# Antibody Fv substitutions against an Actinomycetota glyoxalase

The target is a glyoxalase from Actinomycetota, possibly a single domain of it: MPSTTSSITEIGRVIIPVADQDRALAFYTEKLGLDVIADIPFGEGDRWIEVAPPGARTAVAFGPVLDGRVGVPTGVSFKTPDADALHDELAARGVDVDDVIAPPGAPRMFFFRDADSNTLHAAQEV

The starting Fv, numbered sequentially along each chain: VH: QVQLTESGPGLVAPSQSLSITCTVSGFSLTKYSVHWVRQPPGKGLEWLVVIKKDGLAFYNSALKSRLSISKDNSKSQVFLKMNSLQTDDTAMYYCARDRYFEYWGQGTTLTVSS VL: DIELTQSPATLSVTPGDSVSLSCRASQSVMFLLHWYQQKSHESPRLLIKYAFQRMSGIPSRFSGSGSGTDFTLSINSVETEDFGMYFCQQSPSSDYTFGGGTKLEIK

This is the structural model for those sequences.
């Protein structure tokens, strides 16, 4: 049986809906400590913004918000060497964090919300 | 100890507006979000709105045009307004703390009838 | 919106029976699924948080399992005080939704 091969080399970015690009940028940089990878003009009055952890190749991007819907489950999962430490850091910075949980058969993790109440995930590296 | 208590008009005519208040104690509105959830008689639960600790509000998308929420942190009160009431807005109205609703008020009944 | 479908709508049992209540989500909620009990003329009571975490004061006969889209609330050896409505609720979407409920009633 022939196997399928792919010219896909990586996941480049994940787009998250935001109501205000400056407010979102402030959250991801100031609260999460991500770096600005790109912030360039994109159509009339809009911007294309990408943020990522230092040295990471995959970025989160903020595009225009269609119909104004935010507060979505993004499916974005960040890795961290210490989920409890990250949880406490984010809580101290005023981030809307859920409790740290340890589901059977899964690493320690927690969910949290960005400035537009989109749901994000953090899980401890294994 | 955490408590939430709803108060409202009880009976309202169709097309009028609802104003109900959630009075909280045992916690600060500057540290926790408060939600409104309703339950028509004999039916399930419907989430309406949250006001977060920073004052930002998120609404049930189907009801957004008729709802508004505000709060007075110093009085420990959350205020819900709903416009253009119909008879199918008849329900028990609850306030609850946090998105997992671990603390609920006793509820206040709203009847929409002529 | 994330729709939650609970089944069965009604479950008639004899005290001492063990039962399972189902909640299915229209898309993954990972572990952010919560279970409530509501007895007649009372406010809902949170039983299980994060699919599997039993709340303090909830009897050990209650347990929750599942992740993603399929969730179960199990009650080992139903007691007479357990009869009532059971609801599931998701929290990854800010349009929080509840399931339609399962009525647990005496046979």

All structures here are models, and whether a substitution strengthens, weakens or maintains binding is computed rather than measured.

## Light CDR1 and CDR3 around the target's Phe111 and Arg113

The first variant changes light Leu32 to Met and comes out behind the starting design in the prediction. Leucine rests against target Phe111, and methionine keeps that contact while also reaching target Thr119. Nearby, light Tyr50 gains contacts with target Asp98 and Phe111 but loses its hold on Asp99, including a backbone hydrogen bond. The longer, more flexible side chain may be unsettling its neighbour. The starting design remains the template, the best design so far on which each variant is built.

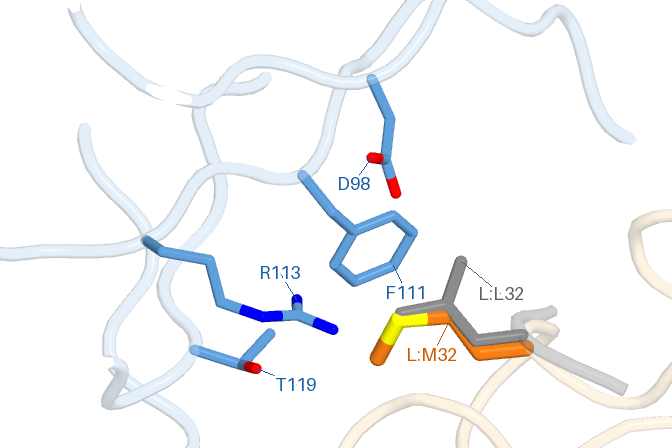
Light Leu32 to Met near target Asp98, Phe111, Arg113 and Thr119, with the old side chain gray, the new one orange and the target's residues blue. Each close-up shows one of several predicted models, with close polar atoms joined by dashes; the text follows the consensus of the predictions, so the two can differ.

Changing light Met30 to Ile puts the variant far behind in the prediction. Methionine lies against target Phe111 and His121, but with isoleucine the complex cannot be modelled reliably, so there are no new contacts to compare. Possibly a side chain that branches next to the backbone cannot follow methionine's path to those rings.

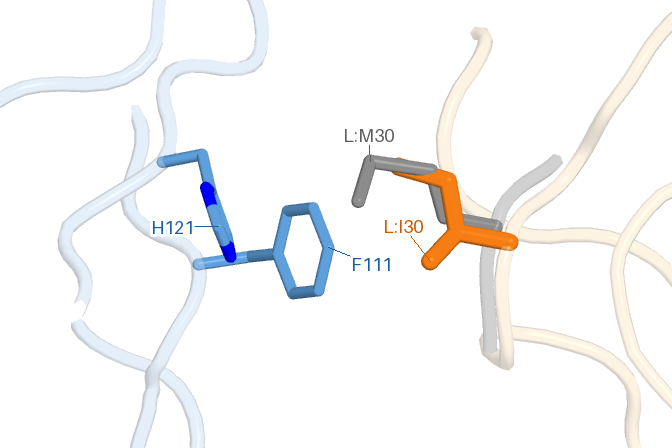
Light Met30 to Ile, with target Phe111 and His121.

With light Ser91 to Thr, in CDR3, the prediction is about level with the template. The hydrogen bond to target Arg113 comes from this residue's backbone, so threonine makes it too. Light Ser94 loses a hydrogen bond to the backbone of target Ser117 at no evident cost. Serine stays.

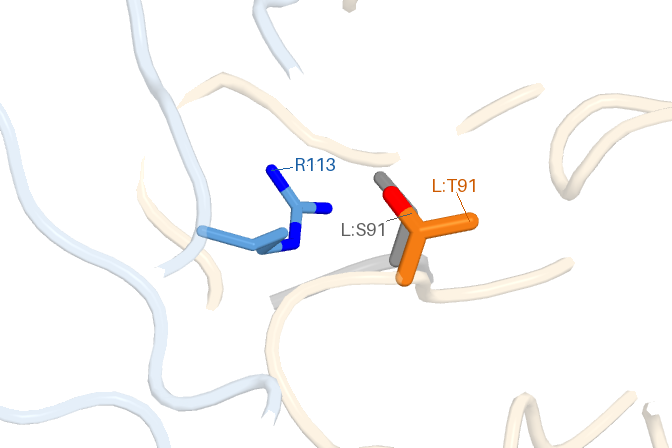
Light Ser91 to Thr, with target Arg113.

Light Met30 to Leu comes out behind in the prediction, though by less than isoleucine. Leucine still meets target Phe111 but no longer touches His121. Taken together, the two substitutions suggest that greasiness is not enough here, and that methionine's long, unbranched shape matters.

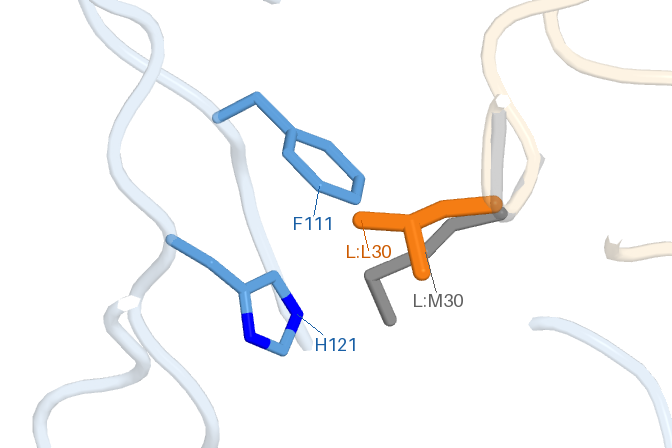
Light Met30 to Leu, with target Phe111 and His121.

Substituting light Ser91 to Arg leaves the variant behind the template in the prediction. Arginine forms a salt bridge with target Asp98, but the backbone hydrogen bond to target Arg113 disappears and the two positive charges end up close together. Heavy Arg99 also shifts from target Arg113 toward Val97 and Asp98. Since threonine is tolerated, the likely trouble is length and charge in a spot already crowded with arginines.

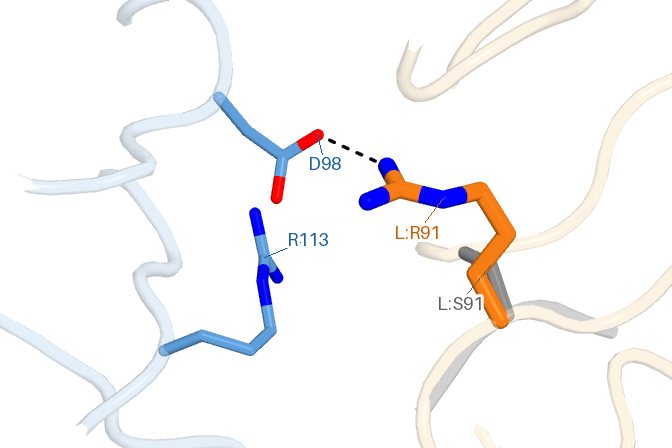
Light Ser91 to Arg, with target Asp98 and Arg113.

## The CDR2 loops of both chains

Heavy Leu56 to Val makes no real difference in the prediction. Leucine only grazes target Ala115, and the shorter valine has no consistent partner. This position appears to sit at the rim, with little to lose, and the template keeps leucine.

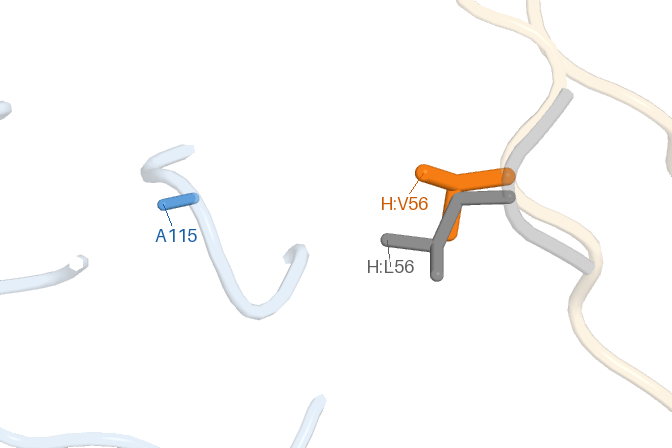
Heavy Leu56 to Val, with target Ala115.

The variant with light Tyr50 to Gly falls far behind in the prediction. Tyrosine lies across target Asp98, Asp99 and Ile101 and hydrogen bonds to the Asp99 backbone. Glycine makes no lasting contact in its place. A ring that covers surface and carries a polar tip seems well matched to this partly acidic, partly hydrophobic loop, although glycine's extra flexibility could add to the loss.

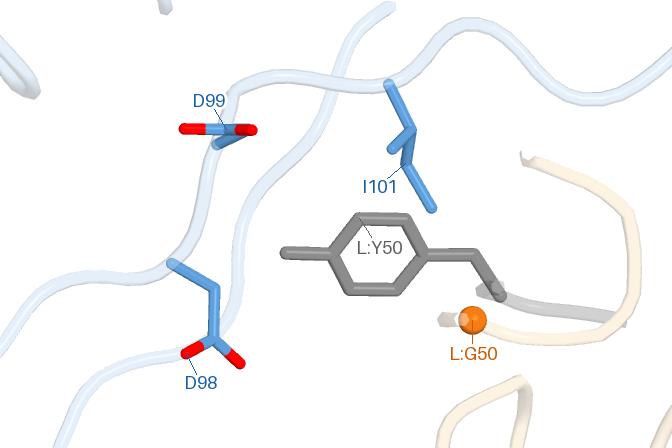
Light Tyr50 to Gly, with target Asp98, Asp99 and Ile101.

For heavy Phe58 to Tyr, the prediction is roughly a tie. Phenylalanine leans on target Asp116 and Ser117, whereas tyrosine keeps only Ser117 and finds no hydrogen bond for its hydroxyl. Either ring seems to serve, and phenylalanine is retained.

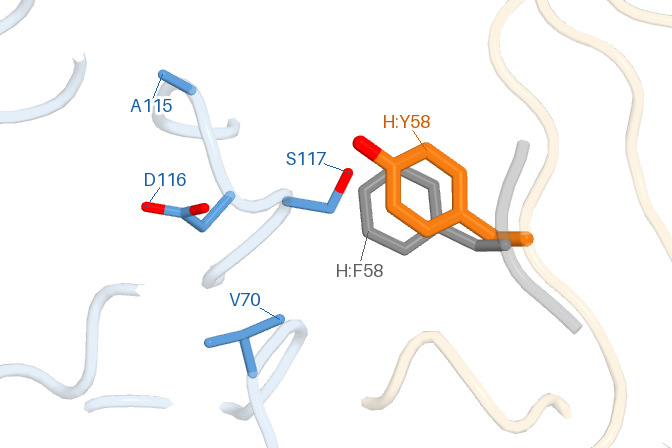
Heavy Phe58 to Tyr, with target Val70, Ala115, Asp116 and Ser117.

## Light-chain aromatics around the target's Pro103

Light Phe31 to Tyr, in CDR1, comes out ahead in the prediction. Phenylalanine sits against target Pro103 and Met109, and tyrosine keeps both while adding Ile101. Elsewhere, heavy Lys52 loses its hydrogen bond to target Ser117. The new hydroxyl has no identified hydrogen bond partner, so the benefit may come from fuller coverage of this hydrophobic patch. This variant becomes the template.

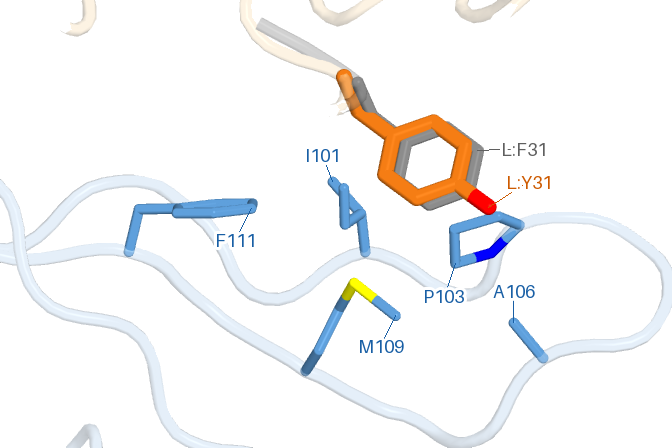
Light Phe31 to Tyr, with target Ile101, Pro103, Ala106, Met109 and Phe111.

Going on from light Tyr31 to Trp gives a variant about even with the new template in the prediction. Tryptophan holds target Pro103 and Met109 and trades Ile101 for Ala106. Heavy Lys52 regains its bond to target Ser117, and light Asp1 pairs with target Arg69, without a net gain. The patch apparently rewards a ring that reaches further than phenylalanine, whichever extra residue it touches. Tyrosine is carried forward.

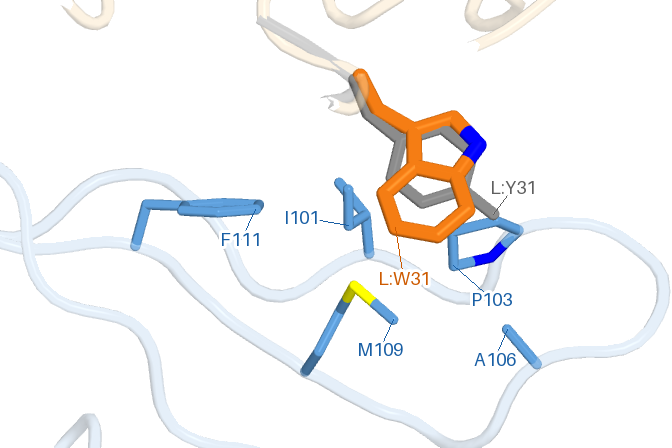
Light Tyr31 to Trp, with target Ile101, Pro103, Ala106, Met109 and Phe111.

In light CDR2, Phe52 to Ile drops behind in the prediction. The phenyl ring covers target Ile101, Ala102 and Pro103, while isoleucine leaves that stretch and merely brushes Pro104. A broad, flat face probably suits this proline-rich loop better than a compact branched side chain.

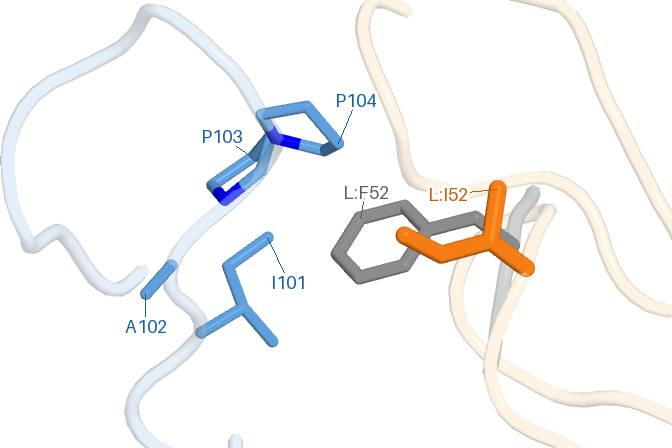
Light Phe52 to Ile, with target Ile101, Ala102, Pro103 and Pro104.

## Light CDR1 against the target's Phe111

Light Leu32 to Tyr finishes far behind in the prediction. Where leucine touches only target Phe111, tyrosine also meets Asp98, Ile101 and Phe110 and hydrogen bonds to the Phe111 backbone. However, light Phe52 loses target Ile101 and light Pro92 loses target Pro73. The ring may be wedging the surfaces apart, a reminder that a residue can gain contacts while the overall fit suffers.

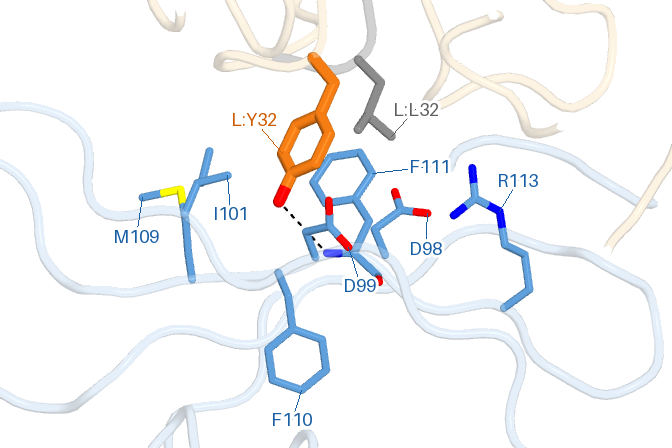
Light Leu32 to Tyr, with target Asp98, Asp99, Ile101, Met109, Phe110, Phe111 and Arg113.

The prediction puts light Leu32 to Phe far behind the template as well. No trustworthy arrangement of the complex emerges, so what becomes of the contact with target Phe111 is unknown. The result suggests that tyrosine's problem lies in the ring rather than just the hydroxyl.

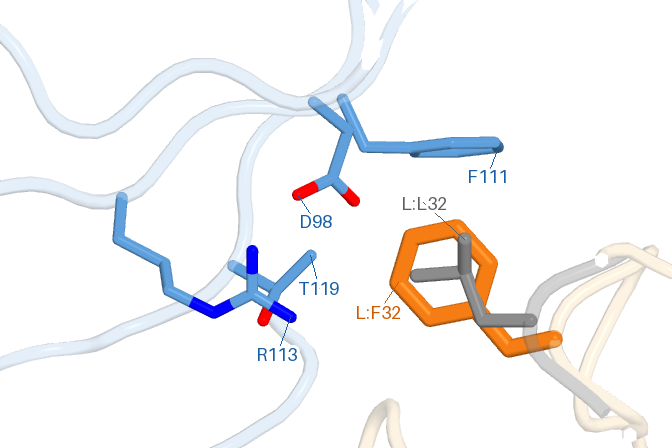
Light Leu32 to Phe, with target Asp98, Phe111, Arg113 and Thr119.

## Light CDR3 and CDR1 along the target's Gly71, Pro73 and Thr119

With light Ser94 to Pro, the variant lands far behind in the prediction. Serine nestles against target Gly71, and their backbones share a hydrogen bond. Proline loses that bond and only skims target Arg69 and Gly71. It has no amide hydrogen to donate and restricts the loop's shape, and either could explain the loss.

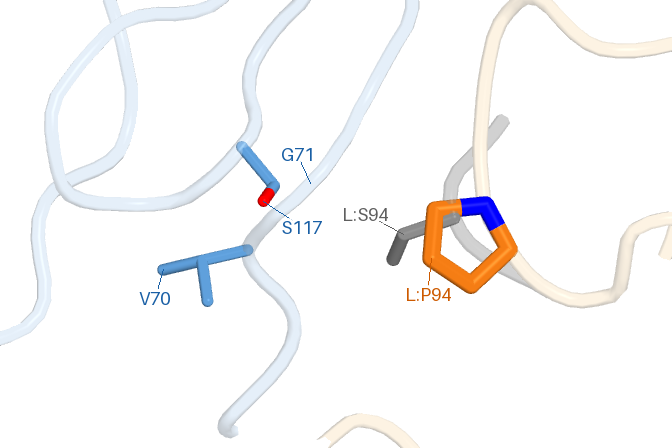
Light Ser94 to Pro, with target Val70, Gly71 and Ser117.

Next door, light Ser93 to Pro also comes out far behind in the prediction. Serine hardly meets target Gly71 and Pro73, and proline makes firmer contact with Val72 and Pro73. But light Pro92 loses both target Pro73 and its backbone hydrogen bond to Thr119, and heavy Arg99 moves off target Arg113. Consecutive prolines probably force the loop into a less suitable shape.

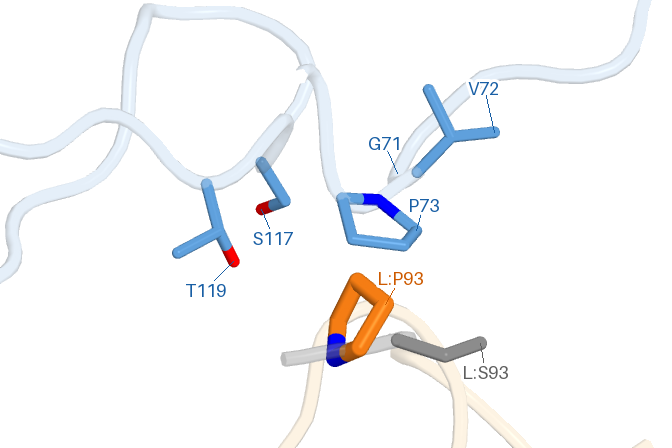
Light Ser93 to Pro, with target Gly71, Val72, Pro73, Ser117 and Thr119.

Light Leu32 to Ile trails far behind in the prediction. Isoleucine still touches target Phe111, but light Tyr31 loses target Ile101 and light Tyr50 loses Asp99, backbone bond included. Gains elsewhere, such as light Met30 reaching target His121, do not compensate. Longer, larger and differently branched side chains have all fared worse here, suggesting that leucine's exact shape lets the surrounding aromatics seat properly.

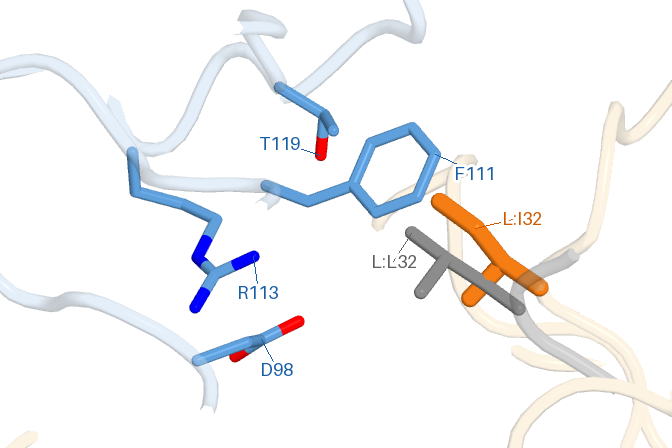
Light Leu32 to Ile, with target Asp98, Phe111, Arg113 and Thr119.

Changing light Pro92 to Ala moves the variant ahead in the prediction. Proline presses against target Pro73 and Thr119, and alanine gives up that packing while keeping the backbone hydrogen bond to Thr119. The contacts alone do not explain the gain, though a less constrained loop might settle more comfortably. This variant becomes the template.

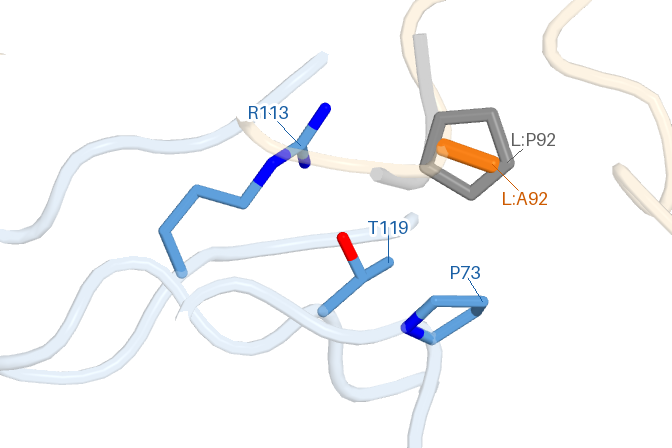
Light Pro92 to Ala, with target Pro73, Arg113 and Thr119.

## The whole interface

The best design overall carries light Phe31 to Tyr and light Pro92 to Ala. It comes out ahead of the starting design in the prediction, with a confidently modelled interface.

Its sequence: VH: QVQLTESGPGLVAPSQSLSITCTVSGFSLTKYSVHWVRQPPGKGLEWLVVIKKDGLAFYNSALKSRLSISKDNSKSQVFLKMNSLQTDDTAMYYCARDRYFEYWGQGTTLTVSS VL: DIELTQSPATLSVTPGDSVSLSCRASQSVMYLLHWYQQKSHESPRLLIKYAFQRMSGIPSRFSGSGSGTDFTLSINSVETEDFGMYFCQQSASSDYTFGGGTKLEIK

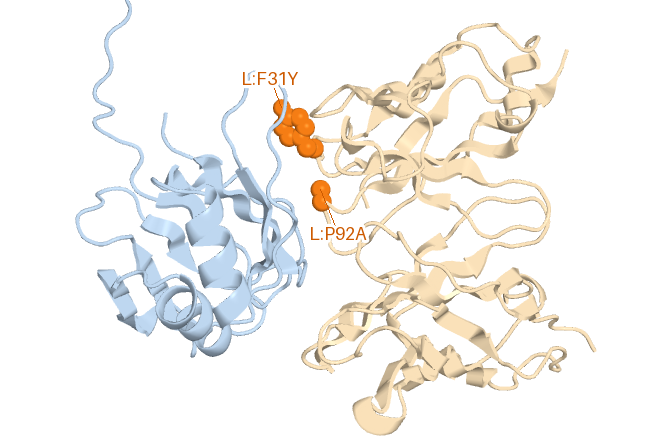
The whole final complex, with the target pale blue, the binder pale orange and the side chains that differ from the start as orange spheres.

On the target's hydrophobic patch of Ile101, Pro103, Met109 and Phe111, the predictions favor broad aromatics: Tyr or Trp at light 31, Tyr at light 50 and Phe at light 52. Against Phe111 they favor particular aliphatic shapes, Met at light 30 and Leu at light 32, where even conservative swaps fall behind.

Light CDR3 works largely through its backbone, bonding to target Arg113, Thr119 and Gly71. The predictions favor small side chains here: Ser or Thr at light 91, Ala at 92 and Ser at 93 and 94.

The target's acidic stretch is met by heavy Lys52 at Asp96, heavy Arg99 at Asp96 and Asp98, and light Lys49 and heavy Tyr100 at Asp99. None of these was varied, so their value is inferred from the models alone. At the rim, heavy 56 tolerates Leu or Val, and heavy 58 Phe or Tyr.

The predictions argue against rings at light 32, branched side chains at light 30, removing the rings at light 50 or 52, proline at light 93 or 94, and another arginine beside the target's Arg113.